# Tuning a nanobody against a putative NAD(P)H nitroreductase

The target is a putative NAD(P)H nitroreductase from Rhodospirillaceae.

Target sequence: MTTLVERLQRRESTSAKHLTDPGPTDDELAEVLRAAVAVPEHGAIRPWRFLVLREPGQRRLSEVFVADLLSQNPDAPEEEIAKRREGPVRAPLLLVVAASPRVHPKVPEVEQVVSAGLCAYVIQACFHDMGYGAVWVTGKPAYSDRVKAALGLEPADHIVGFVHVGTRGPEAGARPKTRPDPDGFVTEWTGADG

Starting nanobody, numbered sequentially along the chain: EVQLLESGGGEVQPGGSLRLSCAASGFTLSNYVMSWYRQAPGKQREWVSTIMNRGTTHYAESVKGRFTISRDNAKNTLYLQMSSLRAEDTAVYYCAKDPFGYDDDEDELDAEDYWGQGTLVTVKP

In silico complex, binder last:
């Protein structure tokens, strides 16, 4: 029986090109979202927001992404436009994870955004554990006021990410990932002598 | 080893039709984004059409309505059906594997562009 530690060490992203049909069922998604909202947060603010996109919502978002690209680069090459149009539709399920932070006397905005980020990770990890593939991406659309407005978000909200979910294709699950050695990131702090 | 072999080029009269083929080996074509590009003499390579792994197709405006990209999974072959050909379509046509990268750090090193050697299409005056 694999431990939670072992499962978390083995969790990996599945590139969108290896995600295929079918996506998760509504019941599976509901179960995963119940896990996502159990992440730690302060002040019962519950800053996370989730948008669930399938067809035709994914195609409507594709046109928003293209409009955003063209608003910033009217001379964008046709191939770049095609790539941007495909962004929201690479997998059968797209989850937009956002943070809607509030001014709070004790809880800084960064902590609220972190809590929404924990949701995105839990979603990805849960779907991986269920046998699906998932990948968390951002890119320029995540920072666009135009994209936020189309999704019903405010400029002060943060799109934490676009999580694509689908069945792992036959060539997914390539070679095992080499994880960085944590020693290069760990310091024992013993205080200042001073 | 990934290999792409284009065929089906030739000379054609204006308004004529050709079907280009790209036989793939070393991978399952339907699992990847596949594209056609073309390069006329003395010009930069230009994108023509793309078929996504999930089946959605895209076309450059200059060929939309005249060209159709498709694939035959049983034969592991990509096609470009060209109709209403014009002199401006004269070029060497190339197929390519994985020309659309997603900005995903895990797969950028694995998403290499592979190109065939090309097939010449000449549209006569």
């Amino acid at each position: 029986m694999t431990t939670l530690v072992e499962r978390l060490q083995r969790r990996e992203s599945t590139s969108a090109k290896h995600l295929t049909d079918p996506g998760p069922t509504d019941d599976e998604l509901a179960e995963v979202l119940r896990a996502a909202v159990a992440v730690p947060e302060h002040g019962a603010i519950r800053p996370w927001r989730f948008l669930v996109l399938r067809e035709p919502g994914q195609r409507r978002l594709s046109e928003v992404f293209v409009a955003d690209l063209l608003s910033q680069n009217p001379d964008a090459p046709e191939e770049e436009i095609a790539k941007r149009r495909e962004g929201p539709v690479r997998a059968p399920l797209l989850l937009v994870v956002a943070a809607s932070p509030r001014v709070h006397p004790k809880v800084p905005e960064v902590e609220q955004v972190v809590s929404a980020g924990l949701c995105a990770y839990v979603i990805q990890a849960c779907f991986h554990d269920m046998g699906y593939g998932a990948v968390w991406v951002t890119g320029k659309p995540a920072y666009s006021d135009r994209v936020k407005a189309a999704l019903g978000l405010e400029p002060a909200d943060h799109i934490v990410g676009f999580v694509h979910v689908g069945t792992r294709g036959p060539e997914a699950g390539a070679r095992p990932k080499t994880r960085p050695d944590p020693d290069g990131f760990v310091t024992e702090w013993t205080g200042a002598d001073g | 080893e990934v290999q792409l072999l284009e065929s089906g080029g030739g000379e054609v009269q204006p308004g004529g039709s050709l079907r280009l083929s790209c036989a793939a080996s070393g991978f399952t074509l339907s699992n990847y984004v596949m594209s056609w590009y073309r390069q006329a003499p003395g010009k930069q390579r230009e994108w023509v059409s793309t078929i996504m792994n999930r089946g959605t197709t895209h076309y450059a405006e200059s060929v939309k309505g005249r060209f159709t990209i498709s694939r035959d999974n049983a034969k592991n072959t990509l096609y470009l059906q060209m109709s209403s050909l014009r002199a401006e379509d004269t070029a060497v046509y190339y197929c390519a594997k994985d020309p659309f990268g997603y900005d995903d750090d895990e797969d950028e090193l694995d998403a290499e562009d592979y190109w065939g050697q090309g097939t010449l299409v000449t549209v006569k005056p």

All structures here are modeled, and the effects on binding are predictions that no experiment has tested.

## Round 1: N to I at position 53

What happens when a polar side chain in CDR2 turns hydrophobic, with N to I at position 53? Predicted affinity decreases, and the starting design stays in place.

The binder's N53 forms a hydrogen bond with the backbone of target K17. Isoleucine is similar in size, but its branched hydrocarbon side chain can neither donate nor accept such a bond. The mutant has no reliable modeled pose, so the cost of losing that bond is an inference from the original contact.

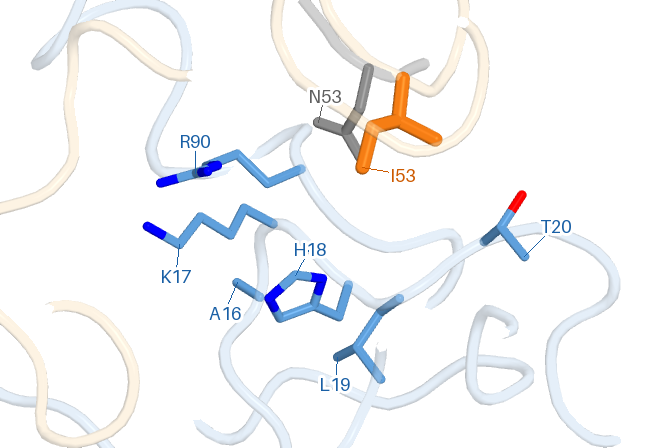
N to I at position 53, with the old side chain in gray, the new one in orange, and target residues including K17, H18 and L19 in blue. Only one of the repeated predictions is pictured each time, with dashes for its possible hydrogen bonds; the discussion ignores those that don't recur across predictions.

## Round 2: G to Q at position 101

How does CDR3 respond to gaining a side chain, through G to Q at position 101? The mutation increases predicted affinity, and this becomes the best design so far.

Neither the glycine nor the glutamine holds a steady contact with the target here, so contacts do not explain the gain. Glycine allows a backbone unusual freedom, and replacing it may help the loop settle into a shape that suits the target.

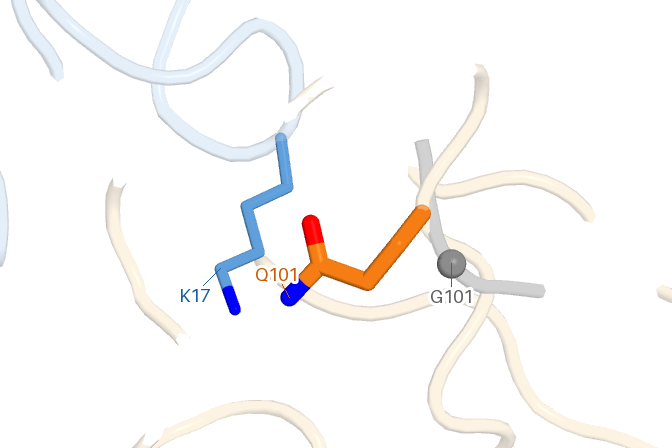
G to Q at position 101, shown with target K17.

## Round 3: H to W at position 58

What does a larger aromatic ring do in CDR2, with H to W at position 58? It brings a large decrease in predicted affinity, so histidine is kept.

The binder's H58 rests against A82, R85 and E86 on a target helix and forms a hydrogen bond with E86. Histidine thus supplies both a flat packing surface and a polar partner in one compact ring. With tryptophan, the nanobody cannot be placed with confidence. The fused rings may be too bulky to lie against the helix while keeping a hydrogen bond donor near the glutamate.

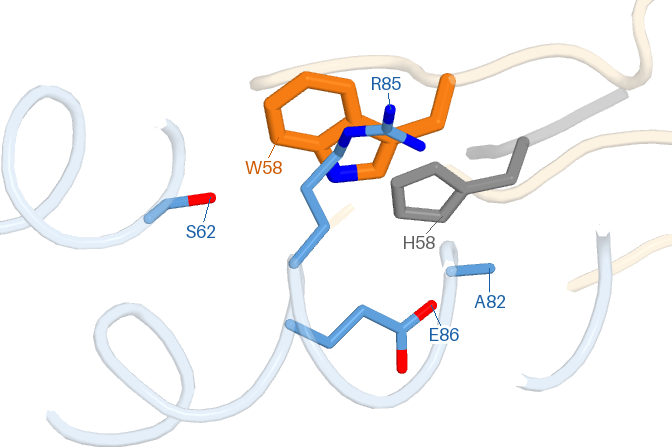
H to W at position 58, beside target A82, R85 and E86.

## Round 4: T to Y at position 28

Does T to Y at position 28, in CDR1, make a difference? Predicted affinity stays about the same, and the mutation is not carried forward.

The binder's T28 hydrogen bonds to target E171 through both its backbone and its side chain, whereas tyrosine only grazes that residue. Elsewhere, binder D105 gains a hydrogen bond to target S15. The gain may offset the loss, or the bonds at position 28 may contribute little because water can readily replace them.

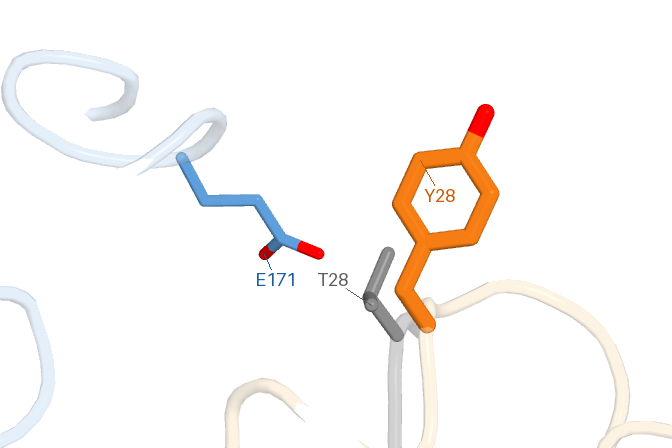
T to Y at position 28, shown with target E171.

## Round 5: F to M at position 100

What if a flexible chain replaces a ring in CDR3, with F to M at position 100? There is essentially no change in predicted affinity, and the best design so far retains phenylalanine.

Both side chains lie against target K83, whose long hydrocarbon stem offers a surface for nonpolar packing. In the mutant, binder Y102 also meets K83, binder N53 gains a hydrogen bond to the backbone of target L19, and binder D105 gains one to target S15. These additions bring no net benefit, but the result suggests that position 100 can do its job without being aromatic.

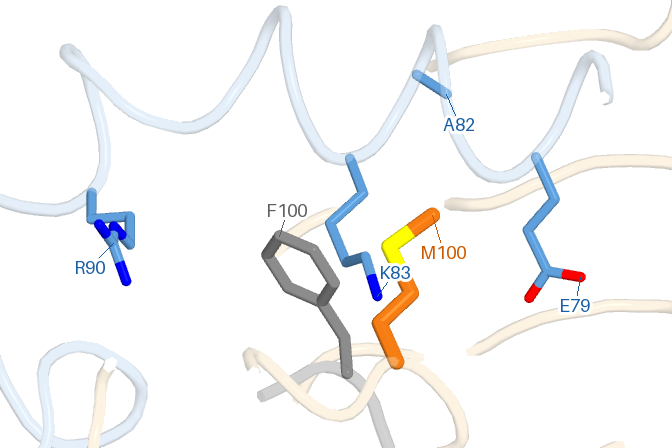
F to M at position 100, with target E79, A82, K83 and R90.

## Round 6: D to Q at position 103

What follows from removing a negative charge in CDR3, with D to Q at position 103? A decrease in predicted affinity follows, and aspartate stays.

Neither residue makes a lasting contact with the target, which leaves the result without a direct explanation. Aspartate might support the shape of the loop or contribute through longer-range electrostatics.

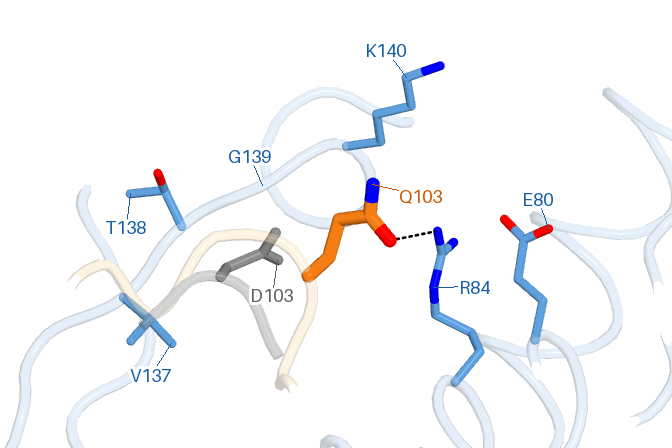
D to Q at position 103, with target residues including R84, V137 and K140.

## Round 7: D to P at position 107

How does the design fare with D to P at position 107, farther along CDR3? Predicted affinity decreases sharply, and the proline is dropped.

The binder's D107 only brushes target S15 at this stage, so losing that contact seems too small a cause. Proline restricts the backbone and removes its amide hydrogen, which could distort the surrounding loop. The mutant yields no dependable pose in which to check this idea.

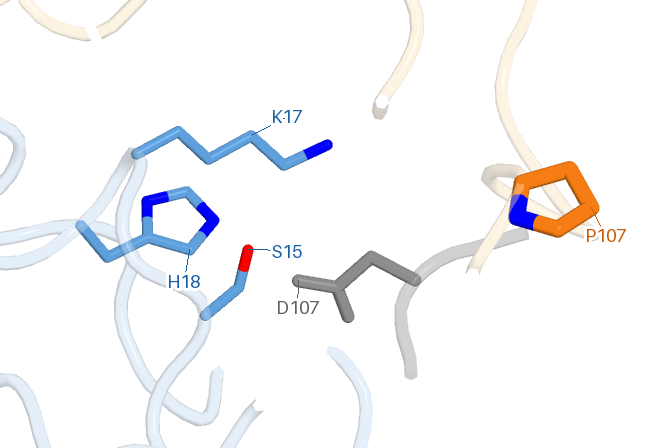
D to P at position 107, with the variant laid onto the earlier design's pose near target S15, K17 and H18.

## Round 8: F to Y at position 100

What is the effect of adding a hydroxyl group, through F to Y at position 100? The result is a large decrease in predicted affinity, so phenylalanine remains.

In the best design so far, binder F100 sits against target K83, while the tyrosine variant finds no convincing placement. Since methionine is tolerated here, the site appears to accept different nonpolar shapes. A hydroxyl on the tip of a rigid ring may crowd the target helix, or be shielded from water without finding a hydrogen bond partner.

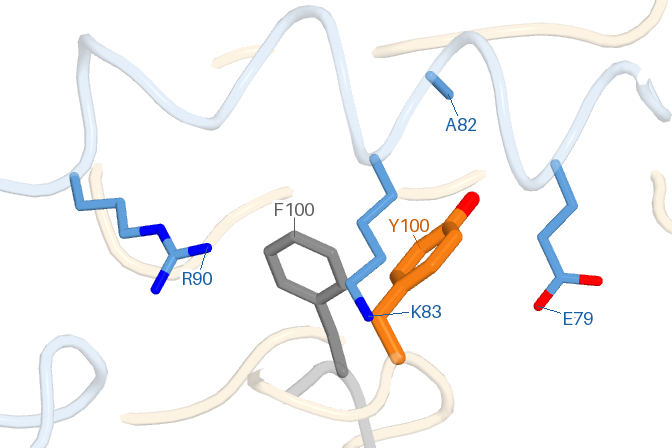
F to Y at position 100, among target E79, A82, K83 and R90.

## Round 9: T to R at position 56

What does a long, positively charged side chain bring to CDR2, with T to R at position 56? Predicted affinity increases, and R56 joins Q101 in the best design so far.

Threonine simply leans on target E86. Arginine forms salt bridges with target E55 and E86 and lies against target V89. It also comes near the like charge of target R59, but pairing with the glutamates plausibly outweighs that repulsion. Elsewhere, binder E61 gains packing against target E78, and binder D105 gains a hydrogen bond to target S15.

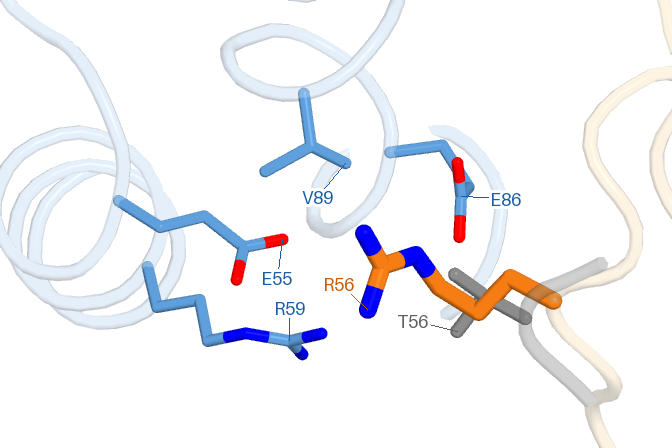
T to R at position 56, with target E55, R59, E86 and V89.

## Round 10: H to R at position 58

And what does arginine do a little farther along CDR2, with H to R at position 58? Here predicted affinity decreases steeply, and the design keeps its histidine.

The binder's H58 touches target A82 and E86 and hydrogen bonds to the latter. Arginine could in principle pair with that glutamate, yet no trustworthy pose emerges. Together with the tryptophan result, this suggests that the site needs a compact side chain. A further positive charge close to binder R56 may add to the difficulty.

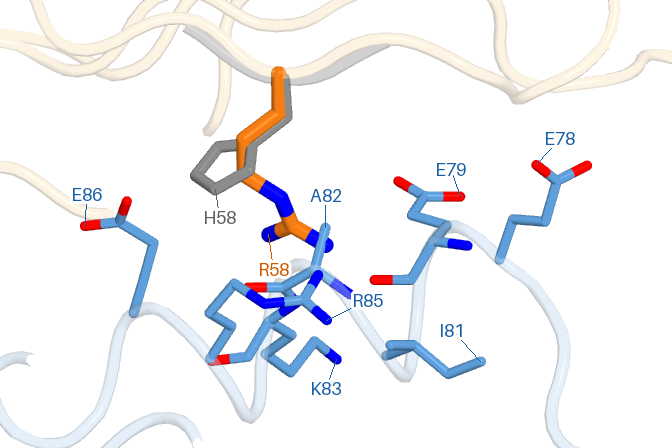
H to R at position 58, with the variant laid onto the earlier design's pose beside target residues including A82, R85 and E86.

## Round 11: Q to E at position 101

What happens when an amide in CDR3 becomes an acid, with Q to E at position 101? This mutation decreases predicted affinity, so glutamine is retained.

In the best design so far, the backbone of binder Q101 now hydrogen bonds to target K83, a residue that E101 hardly reaches. The binder also loses the salt bridge from D104 to target R90 and the hydrogen bond from D105 to target S15, although its D103 picks up a bond to S15. Glutamine and glutamate have nearly the same shape, so charge is the likely cause. Another acid in an already acidic loop may push its neighbors into a less useful arrangement.

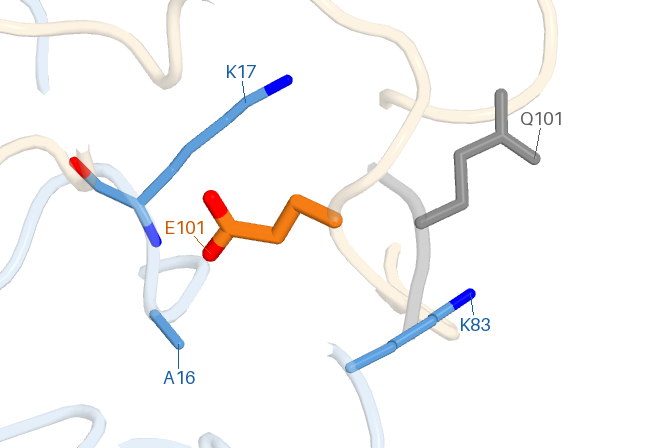
Q to E at position 101, with target A16, K17 and K83.

## Round 12: N to S at position 31

How does a smaller polar residue serve in CDR1, with N to S at position 31? Predicted affinity increases, and S31 is carried forward alongside R56 and Q101.

Asparagine hydrogen bonds to target E171, whereas serine just nestles against it. Meanwhile, the backbone of binder T28 gains a hydrogen bond to E171, and binder R56 gains one to the backbone of target V89. Binder E61 also comes close to the like charge of target E78. The smaller side chain may let the nanobody seat itself better overall, even at the price of a local bond.

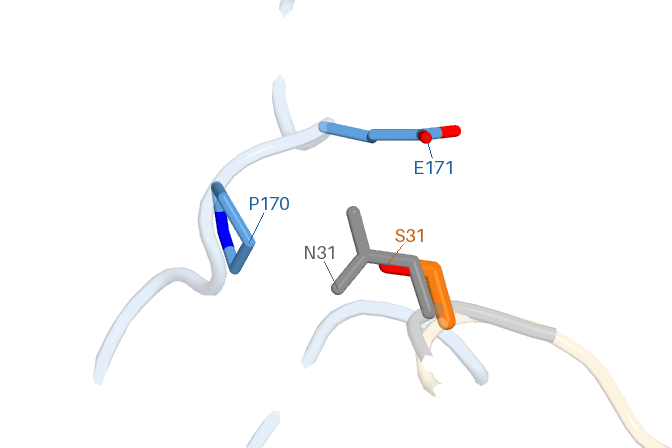
N to S at position 31, next to target P170 and E171.

## Round 13: H to W at position 58

With S31 and R56 now in the binder, what comes of H to W at position 58? Once again predicted affinity decreases greatly, and histidine stays.

The binder's H58 still lies against target A82 and E86 and keeps its hydrogen bond to E86, and the tryptophan variant again lacks a reliable pose. The same outcome in both backgrounds points to a local problem of fit against the helix.

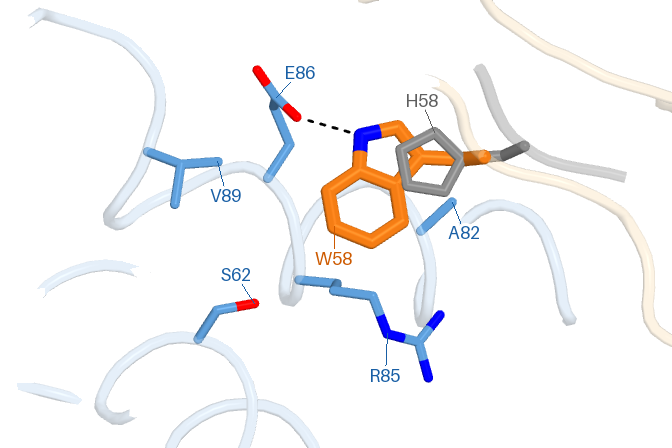
H to W at position 58, with target residues including A82, E86 and V89.

## Round 14: F to Y at position 100

How does F to Y at position 100 play out in this updated design? Predicted affinity again decreases by a wide margin, and the mutation is set aside.

This time there is a pose to inspect. The binder's F100 packs against target E79, A82 and K83, while tyrosine keeps A82 and K83 but loses E79. Nearby, binder Y102 loses its hydrogen bond to the backbone of target K83. Accommodating the hydroxyl seems to shift the ring and disturb the neighboring part of CDR3.

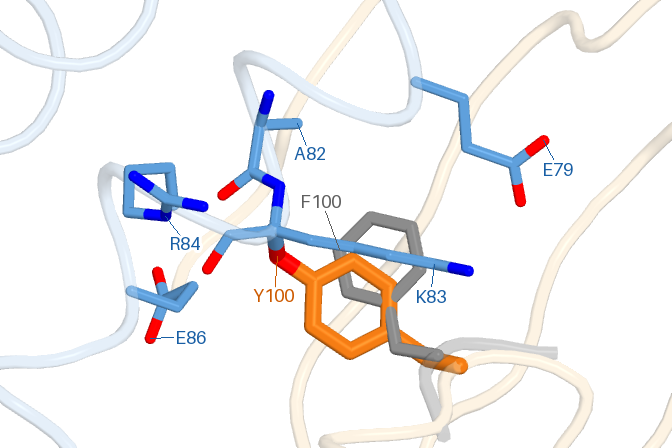
F to Y at position 100, with target residues including E79, A82 and K83.

## Round 15: Y to R at position 102

What if a CDR3 aromatic gives way to a positive charge, with Y to R at position 102? The exchange decreases predicted affinity, so tyrosine is kept.

The binder's Y102 hydrogen bonds to the backbone of target K83 and rests against target K83 and R90. Arginine holds no steady contact, perhaps because those positively charged residues repel it. Binder M52 gains packing against R90, but binder D105 loses its packing against target S15, and binder D107 loses a salt bridge with target K177. A neutral ring appears better suited to this basic patch.

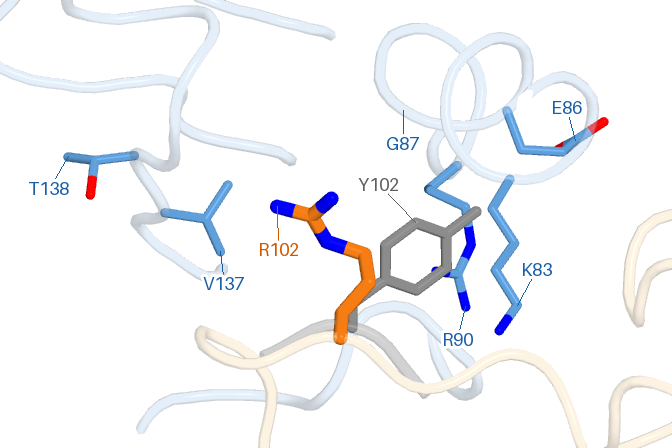
Y to R at position 102, with target residues including K83, G87 and R90.

## Round 16: D to E at position 98

Does side chain length matter when the charge stays the same, as with D to E at position 98 in CDR3? Predicted affinity shows a large decrease, and aspartate remains.

The binder's D98 forms a salt bridge with target K17, whereas glutamate makes no persistent contact with the target. Binder Y102 also loses its packing and hydrogen bond with target K83, and binder D105 no longer packs against target S15. The extra methylene group probably misplaces the carboxylate, with effects that spread along the loop.

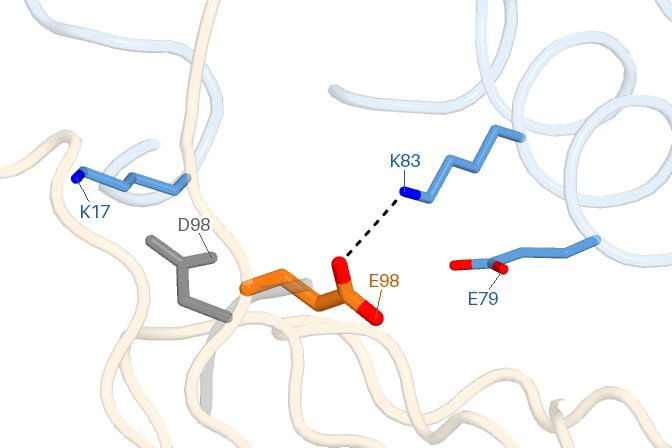
D to E at position 98, with target K17, E79 and K83.

## The final design

The best design overall combines G to Q at position 101, T to R at position 56 and N to S at position 31. Its predicted affinity is far higher than that of the starting nanobody, and its interface is modeled with moderate confidence.

Final sequence: EVQLLESGGGEVQPGGSLRLSCAASGFTLSSYVMSWYRQAPGKQREWVSTIMNRGRTHYAESVKGRFTISRDNAKNTLYLQMSSLRAEDTAVYYCAKDPFQYDDDEDELDAEDYWGQGTLVTVKP

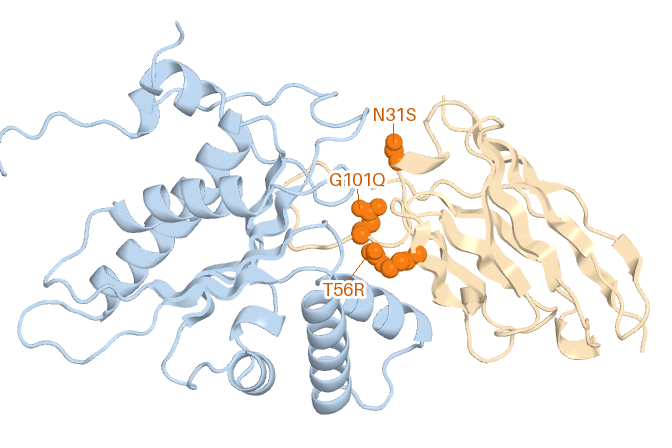
The whole final complex, with the target in pale blue, the binder in pale orange and the side chains that differ from the start as orange spheres.

## What this target wants from a binder

In CDR2, the predictions favor a long, positive side chain at position 56 to reach target E86 and V89, a compact histidine at 58 against the helix, and a polar residue at 53 that can bond to the backbone of target K17. In CDR1, they favor a small serine at 31 beside target E171. The binder's Y32, Y37, W47 and R54 also contact the target in the model, though no round tests them.

In CDR3, the favored pattern is a short acid at 98 for target K17, a nonpolar phenylalanine or methionine at 100, a neutral glutamine at 101, and a tyrosine at 102 against target K83 and R90. Aspartate is preferred to glutamine at 103 for reasons that remain unclear, while binder D104, D105 and D107 meet target R90, S15 and K177, respectively.

The predictions weigh most heavily against larger side chains at 58, a hydroxyl on the ring at 100, a longer acid at 98 and proline at 107. They also disfavor isoleucine at 53, a negative charge at 101 and a positive charge at 102. On this target, a complementary charge appears to help only when the side chain carrying it also fits the site.